The target is an AlpA family transcriptional regulator from Hyphomicrobiales, and the binder is an antibody Fv.

Target sequence: MNSNNTRQMLRTPEAAQYLGISASTMNKLRVYGDGPAFVKLGRTVVYDPVDLNDWLRTNRRTSTSVAA

Starting antibody: VH: EVQLLESGGGLVQPGGSLRLSCAASGFTFSSHAMSWVRQAPGKGLEWVSSISRNGDSTYYADSVKGRFTISRDNSKNTLYLQMNSLRAEDTAVYYCARGPYSNSPSVEDEDVWGQGTTVTVSS VL: QAVLTQPASLSASPGASASLTCTLRSGISVGDEDIYWYQQKPGSPPQYLLRYASDSDKQQGSGVPSRFSGSKDASANAGILLISGLQSEDEADYYCMIFDETSIVFGGGTKLTVL

Computed backbone of the complex, before any changes:
């Protein structure tokens, strides 16, 4: 039996895990305004997985280089 | 060749206003979040404010909220800090710092800092 | 209560090791944080040294010698900057930093003296 009342919003640790990054990196992205769209409910930050997926799509790359 | 040049510091009386500028060169300014960080004489670093690369998100330390406004003009490669209602405790060297180049979580950009501009708030 | 606490000063001999601590306040677990470290010499802006989250998730700053390394002490809730093989040019102020919610937070800094 499926429930349509299941919440889909993720708190920072869960959203970070969804993206494969640390919660600290999510905080960094939020401070700089360069991360996924989020909803601020008072002092609480939550993410919609749709916005996480949209952000991942805009960040796809065919190559990456890391300085030694 | 990446450079950040702060300007607009000076001596100002308490309650006064000052506008700092940071001219950026050697990189695509519009691709980076930017920050202001200050350091009072003989003291440590204190983050002041950050702004997203397109200017849509701004963040402030509690000590400056309501008095300082961060902004940017991407067509002029310039970051600004408008400081109002200045207090003696705002006396510091103000540094402009470049944030990460991209939203990629696996690539870390190296921070770049300017040389600073000095603000002195004194009667 | 400060978010990040660093000892004000530390002394160590040339060739020895220095272990600089950055203690997070109650309510923030060091295990959840990327700890950033900066070096500042007199008259200069800070320079990025490294970031440490874990042994498999860390980054050395460009041109930063490998004798600078990061770690964590979970029992002390602290990030650690280890400087081995101390040289006179390592004498500087060292700051830790984290991204905390919508803020950037620096520690108070440690003045390292090499004598």
């Amino acid at each position: 039996m499926n429930s349509n009342n299941t919440r889909q919003m993720l708190r920072t640790p869960e959203a970070a895990q969804y993206l494969g990054i640390s919660a600290s990196t999510m905080n960094k992205l939020r401070v700089y305004g360069d991360g996924p769209a989020f909803v601020k409910l008072g002092r609480t930050v939550v993410y919609d997985p749709v916005d996480l997926n949209d952000w991942l799509r805009t960040n796809r790359r065919t190559s990456t280089s890391v300085a030694a | 060749e990446v450079q950040l040049l702060e300007s607009g510091g000076g001596l100002v009386q308490p309650g006064g206003s000052l506008r700092l500028s940071c001219a950026a060169s050697g990189f695509t300014f519009s691709s980076h979040a930017m920050s202001w960080v200050r350091q009072a004489p003989g003291k440590g670093l204190e983050w002041v404010s950050s702004i997203s690369r397109n200017g849509d998100s701004t963040y402030y330390a509690d000590s400056v909220k309501g008095r300082f406004t961060i902004s940017r003009d991407n067509s002029k490669n310039t970051l600004y800090l408008q400081m109002n209602s200045l207090r003696a405790e705002d006396t510091a060297v103000y540094y402009c710092a470049r944030g990460p180049y991209s939203n990629s979580p696996s690539v870390e950009d190296e921070d770049v800092w300017g040389q600073g501009t000095t603000v002195t708030v004194s009667s | 209560q400060a978010v990040l606490t660093q000892p004000a000063s530390l002394s160590a001999s040339p060739g020895a090791s220095a272990s600089l601590t950055c203690t997070l306040r109650s309510g923030i677990s060091v295990g959840d944080e990327d700890i950033y470290w900066y070096q500042q010499k007199p008259g200069s802006p800070p320079q990025y040294l490294l970031r440490y989250a874990s042994d498999s998730d860390k980054q050395q700053g460009s041109g930063v010698p490998s004798r600078f390394s990061g770690s964590k002490d979970a029992s002390a809730n602290a990030g650690i900057l280890l400087i081995s093989g101390l040289q006179s040019e390592d004498e500087a102020d060292y700051y830790c930093m984290i991204f905390d919610e919508t803020s950037i937070v620096f520690g108070g800094g440690t003045k390292l003296t090499v004598l």

The site centres on a target helix carrying Ser24, Asn27, Lys28, Arg30, Val31 and Tyr32, followed by Gly33 and Asp34 in a loop. Numbering runs sequentially along each chain. Every structure and outcome here comes from computer prediction, and none is measured. Each design modifies the incumbent, the best so far, and its changes are kept only if it ranks better.

## Design 1

What does heavy A33R/V107A do to the starting antibody?

Prediction: Computed binding goes down. Heavy Ala33 in CDR-H1 rests against target Tyr32, while heavy Val107 has no steady partner. Arginine may be too bulky beside that ring, but the variant cannot be placed reliably enough to tell.

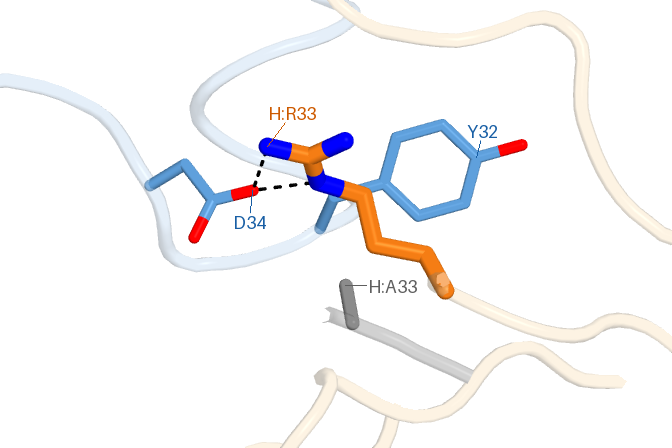
Heavy A33R with target Tyr32 and Asp34, showing the old side chain in gray, the new in orange and target residues in blue. In every panel, a dashed line is a polar contact in that particular model; some don't hold up in repeat predictions, and the text doesn't count them.

## Design 2

How does heavy A33M fare together with light F99V?

Prediction: It ranks worse. Light Phe99 in CDR-L3 lies across target Asn27, Lys28, Val31 and Tyr32, a surface valine is probably too small to cover. Methionine could also crowd target Tyr32. The new pose is uncertain, and either change may be responsible.

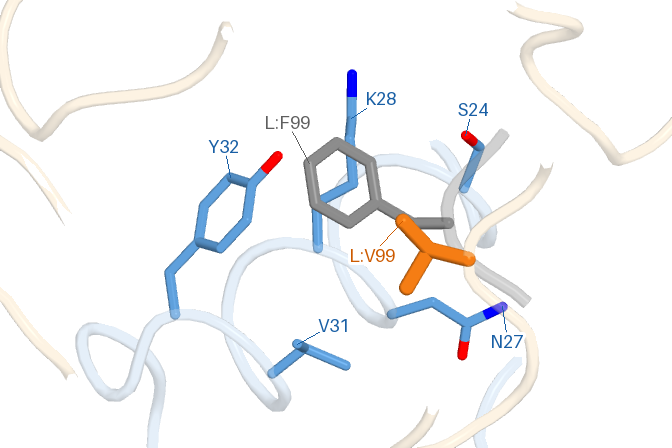
Light F99V with target Ser24, Asn27, Lys28, Val31 and Tyr32.

## Design 3

What comes of heavy N103Q with light I104V?

Prediction: The ranking hardly moves, so the incumbent stays. Heavy Asn103 touches target Trp55, and light Ile104 touches target Val31. Keeping an amide and a branched hydrocarbon may explain the tolerance, though there is no dependable new pose to check.

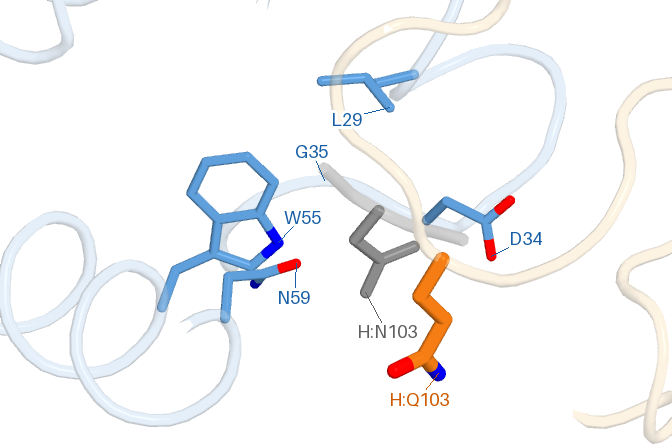
Heavy N103Q with target Leu29, Asp34, Gly35, Trp55 and Asn59.

## Design 4

Heavy G99A/S102T adds a methyl group at each of two CDR-H3 positions. What follows?

Prediction: Computed binding goes up sharply, and this becomes the incumbent. Heavy Ala99 packs against target Tyr32, which glycine only grazed. Heavy Thr102 meets the same ring and hydrogen-bonds to target Asp34, where serine had no steady contact.

Target Lys28 gains hydrogen bonds from light Tyr36 and the heavy Glu108 backbone, while some contacts go, including heavy Tyr59's bond to the target Arg30 backbone. The methyls plausibly fill gaps and steady the loop, but their contributions cannot be separated.

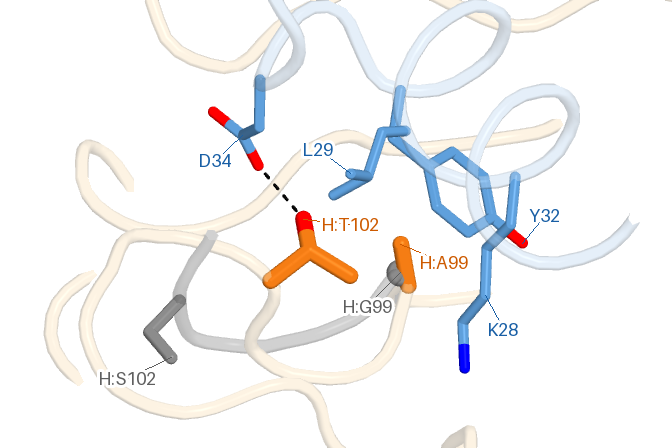
Heavy G99A/S102T with target Lys28, Leu29, Tyr32 and Asp34, the old binder overlaid on the new pose.

## Design 5

Where does heavy T102H with light D100E land?

Prediction: It ranks worse than the new incumbent. Histidine touches target Lys28 and Asp34 but lacks threonine's hydrogen bond, and both it and heavy Pro100 lose target Tyr32. Light position 100 only brushes target Asn27 either way, so a poorly fitting histidine is the likelier cause.

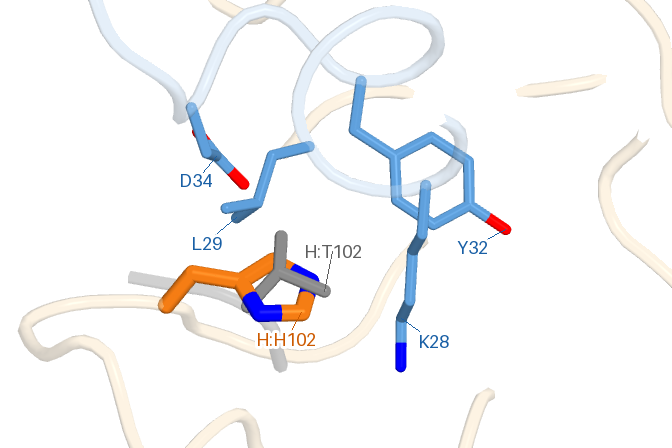
Heavy T102H with target Lys28, Leu29, Tyr32 and Asp34.

## Design 6

What happens when CDR-H3 takes heavy A99F/P105D?

Prediction: Computed binding drops. Despite its size, heavy Phe99 scarcely reaches target Tyr32, and heavy Asp105 loses proline's contact with target Arg61. The antibody shifts, parting heavy Thr102 from target Asp34. Either the added bulk or the loss of a rigid proline could reshape the loop.

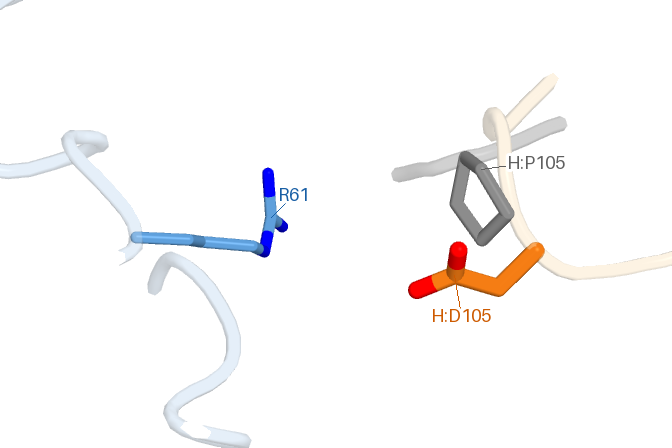
Heavy P105D with target Arg61, the old binder overlaid on the new pose.

## Design 7

What about heavy S52E/R53W/T102G, spanning CDR-H2 and CDR-H3?

Prediction: This ranks far worse. In the incumbent, target Asp34 has a salt bridge from heavy Arg53 and a hydrogen bond from heavy Thr102. Both side chains are replaced, and glutamate adds negative charge nearby. That probably suits an acidic partner poorly, although no reliable pose emerges.

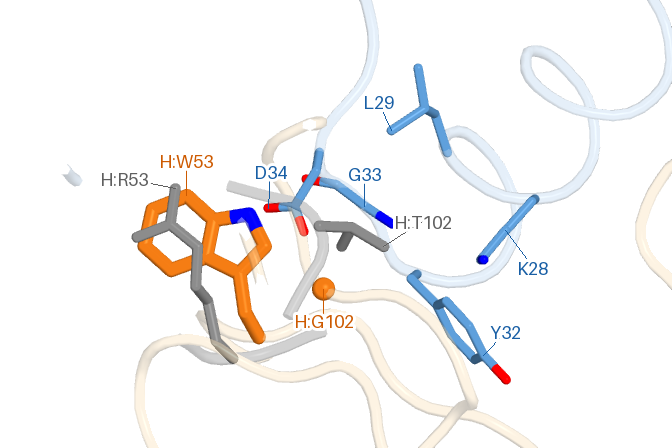
Heavy R53W/T102G with target Lys28, Leu29, Tyr32, Gly33 and Asp34, the variant overlaid on the earlier pose.

## Design 8

How does heavy S31D/T102S compare?

Prediction: Computed binding goes down. Heavy Ser102 keeps the hydrogen bond to target Asp34 but loses threonine's packing against target Tyr32 and Asp34. Light Tyr36 also releases target Lys28. Heavy position 31 has no steady contact either way, which suggests that threonine's methyl matters, though the added charge may contribute.

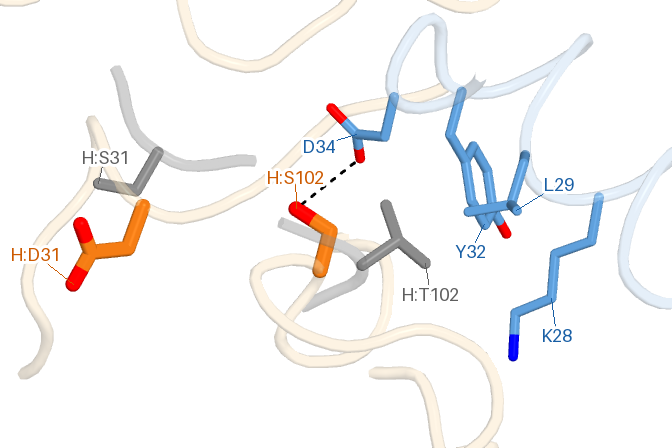
Heavy S31D/T102S with target Lys28, Leu29, Tyr32 and Asp34.

## Design 9

What do heavy H32Y/S57T and light E33Q bring?

Prediction: The design ranks better and takes over as incumbent. Heavy Thr57 settles against target Gly33, where serine had no steady contact. Heavy Pro100 regains target Lys28, and heavy Thr102 reaches target Leu29. The other changed residues make little or no contact, so heavy Thr57 offers the most visible explanation without being isolated.

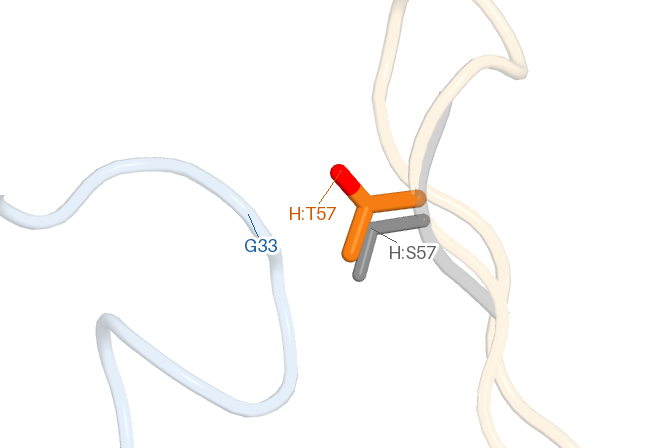
Heavy S57T with target Gly33.

## Design 10

Which way does heavy A99G with light E101D move things?

Prediction: Computed binding falls steeply. Heavy Gly99 only grazes target Tyr32, against which alanine packed. Light Asp101 keeps the salt bridge to target Arg30 and adds one to target Lys40, but loses a backbone hydrogen bond to that arginine. The result fits a useful role for alanine's methyl, and shows that an extra salt bridge guarantees nothing.

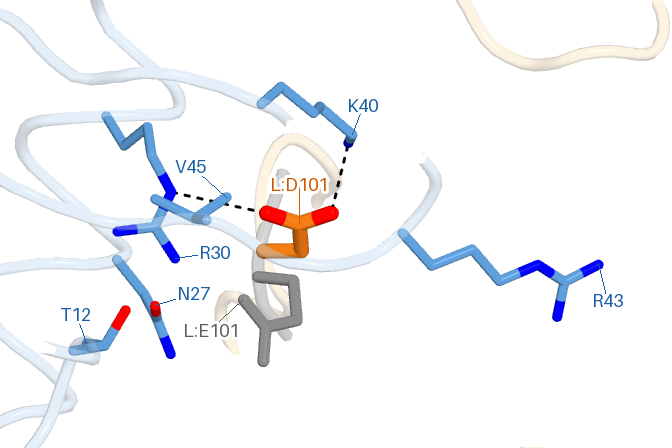
Light E101D with target Thr12, Asn27, Arg30, Lys40, Arg43 and Val45.

## Design 11

What is the effect of heavy S35L with light F99S?

Prediction: It ranks much worse. Serine presumably cannot replace the broad contact of light Phe99 with the target helix. Leucine also adds bulk where heavy Ser35 just brushes target Tyr32. Without a trustworthy pose, both explanations remain open.

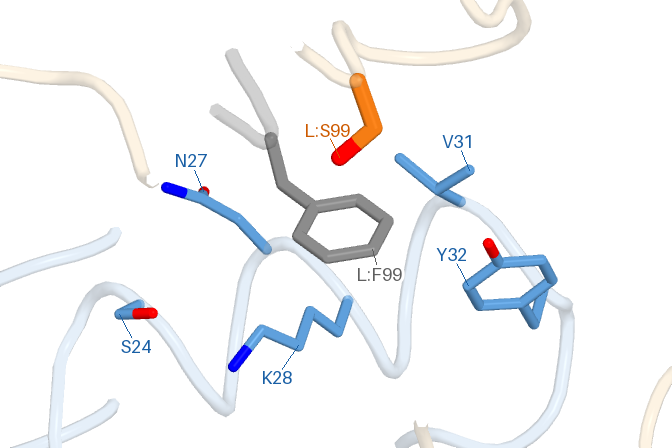
Light F99S with target Ser24, Asn27, Lys28, Val31 and Tyr32.

## Design 12

And heavy A33V/R53A with light Y36S?

Prediction: Computed binding goes far down. Alanine cannot make heavy Arg53's salt bridge to target Asp34, and valine may crowd target Tyr32. Light Tyr36, in slight contact with target Lys28, loses its ring too. The variant's placement is too uncertain to divide the blame.

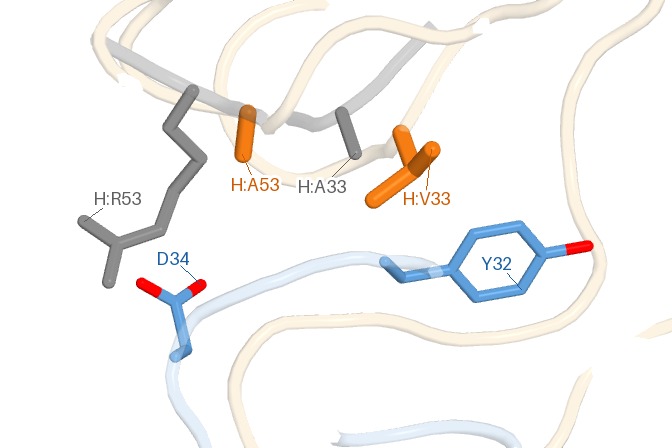
Heavy A33V/R53A with target Tyr32 and Asp34.

## Design 13

How do heavy D109E and light S103G play out?

Prediction: Computed binding rises, giving a new incumbent. The local contacts do not explain it: heavy Glu109 loses aspartate's salt bridge to target Lys28, and light position 103 still only skims target Val31.

The pose shifts, however, forming salt bridges from heavy Asp62 to target Arg43 and from light Glu101 to target Arg11. These may outweigh some lost CDR-H3 contacts and the approach of heavy Lys65 to the like-charged target Lys40.

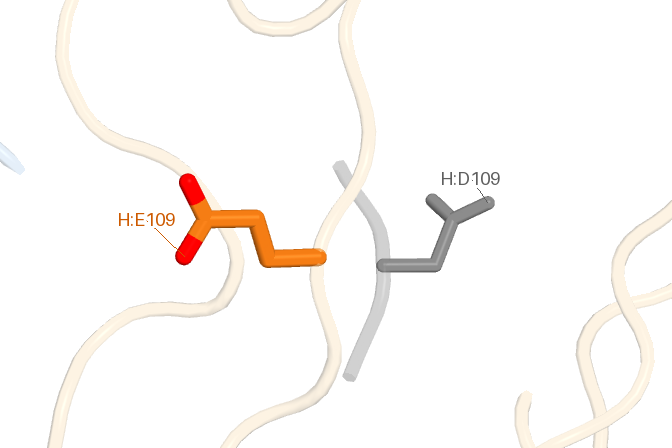
Heavy D109E, the old binder overlaid on the new pose, with no target residue near enough to draw.

## Design 14

What do two glycines, heavy A33G and light D34G, do?

Prediction: The pair ranks far worse. Heavy Gly33 loses most of alanine's contact with target Tyr32. Light Gly34 keeps the backbone hydrogen bond to target Ser24 but gives up aspartate's packing there. Lost surface and looser loops are both plausible costs.

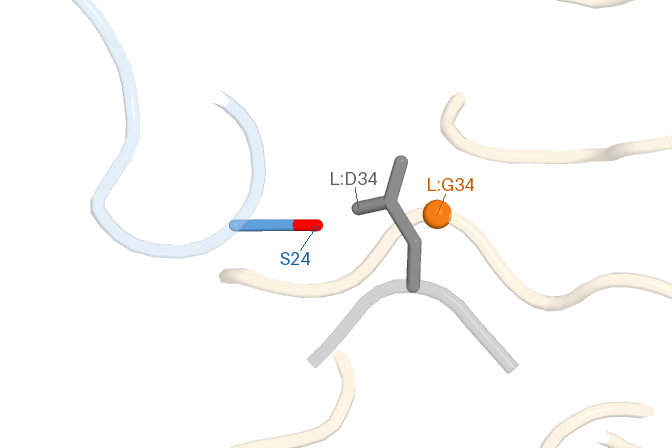
Light D34G with target Ser24.

## Design 15

What should we expect from heavy Y101K with light Q33E?

Prediction: Computed binding is essentially unchanged, and the incumbent remains. Heavy Tyr101 touches target Lys28, Tyr32 and Asp34, hydrogen-bonding to the last, whereas lysine holds none of them. Heavy Thr102 picks up target Lys28 and Leu29, perhaps compensating. Light position 33 stays at the fringe of target Ser24.

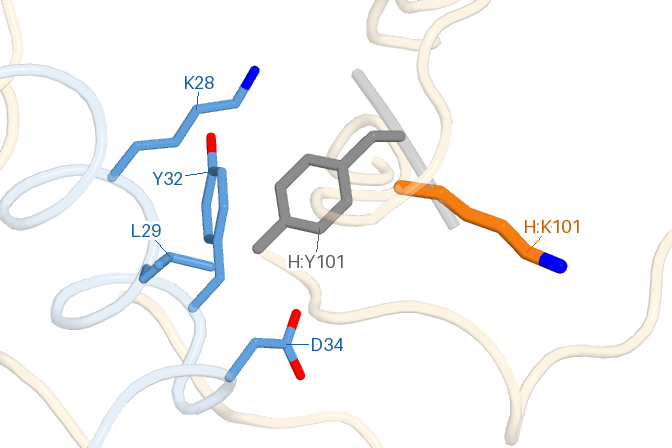
Heavy Y101K with target Lys28, Leu29, Tyr32 and Asp34.

## Design 16

Where does heavy A99F with light G103S/I104L rank?

Prediction: Far worse. Heavy Phe99 trades alanine's packing against target Tyr32 for a backbone hydrogen bond, and both changed light residues lose target Val31. As the pose shifts, heavy Pro100 leaves target Tyr32, just as in design 6. Phenylalanine seems too large here, though it is never tested alone.

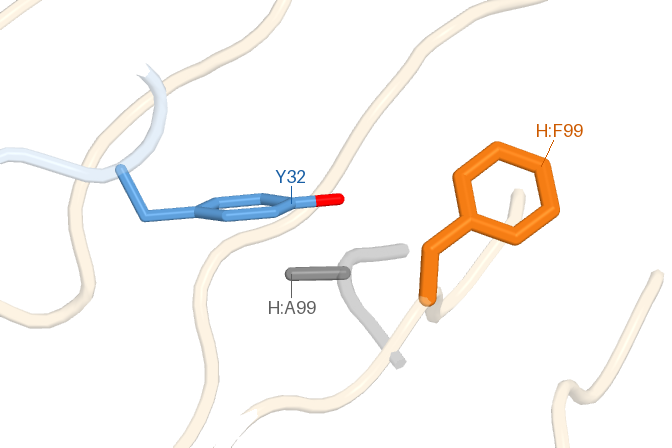
Heavy A99F with target Tyr32.

## What the target wants

Design 13 is the best overall, carrying heavy H32Y/S57T/G99A/S102T/D109E and light E33Q/S103G. It ranks far better than the start, and its interface is predicted with moderate confidence.

Final antibody: VH: EVQLLESGGGLVQPGGSLRLSCAASGFTFSSYAMSWVRQAPGKGLEWVSSISRNGDTTYYADSVKGRFTISRDNSKNTLYLQMNSLRAEDTAVYYCARAPYTNSPSVEEEDVWGQGTTVTVSS VL: QAVLTQPASLSASPGASASLTCTLRSGISVGDQDIYWYQQKPGSPPQYLLRYASDSDKQQGSGVPSRFSGSKDASANAGILLISGLQSEDEADYYCMIFDETGIVFGGGTKLTVL

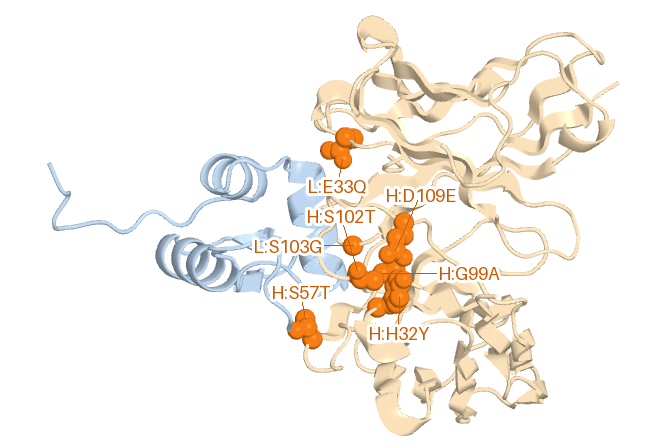
The whole final complex, with the target pale blue, the binder pale orange and side chains that differ from the start as orange spheres.

The predictions favor small nonpolar side chains around target Tyr32: alanine at heavy 33 and 99, alongside heavy Pro100. Designs with glycine or something larger at either alanine position rank worse. Along the helix, they favor aromatic light Phe99 and a branched hydrophobic residue such as light Ile104 against target Val31.

At the target loop, they favor positive heavy Arg53 opposite Asp34 and threonine at heavy 57 beside Gly33. Threonine is also preferred at heavy 102, although its contacts vary with the pose. Acidic heavy Asp62 and light Glu101 complement the target's outlying arginines, while heavy Tyr101 appears replaceable despite its contacts.

Because every design combines changes, these preferences are inferences. They argue against crowding target Tyr32 or stripping its alanine partners, shrinking light Phe99, and removing the positive charge facing target Asp34.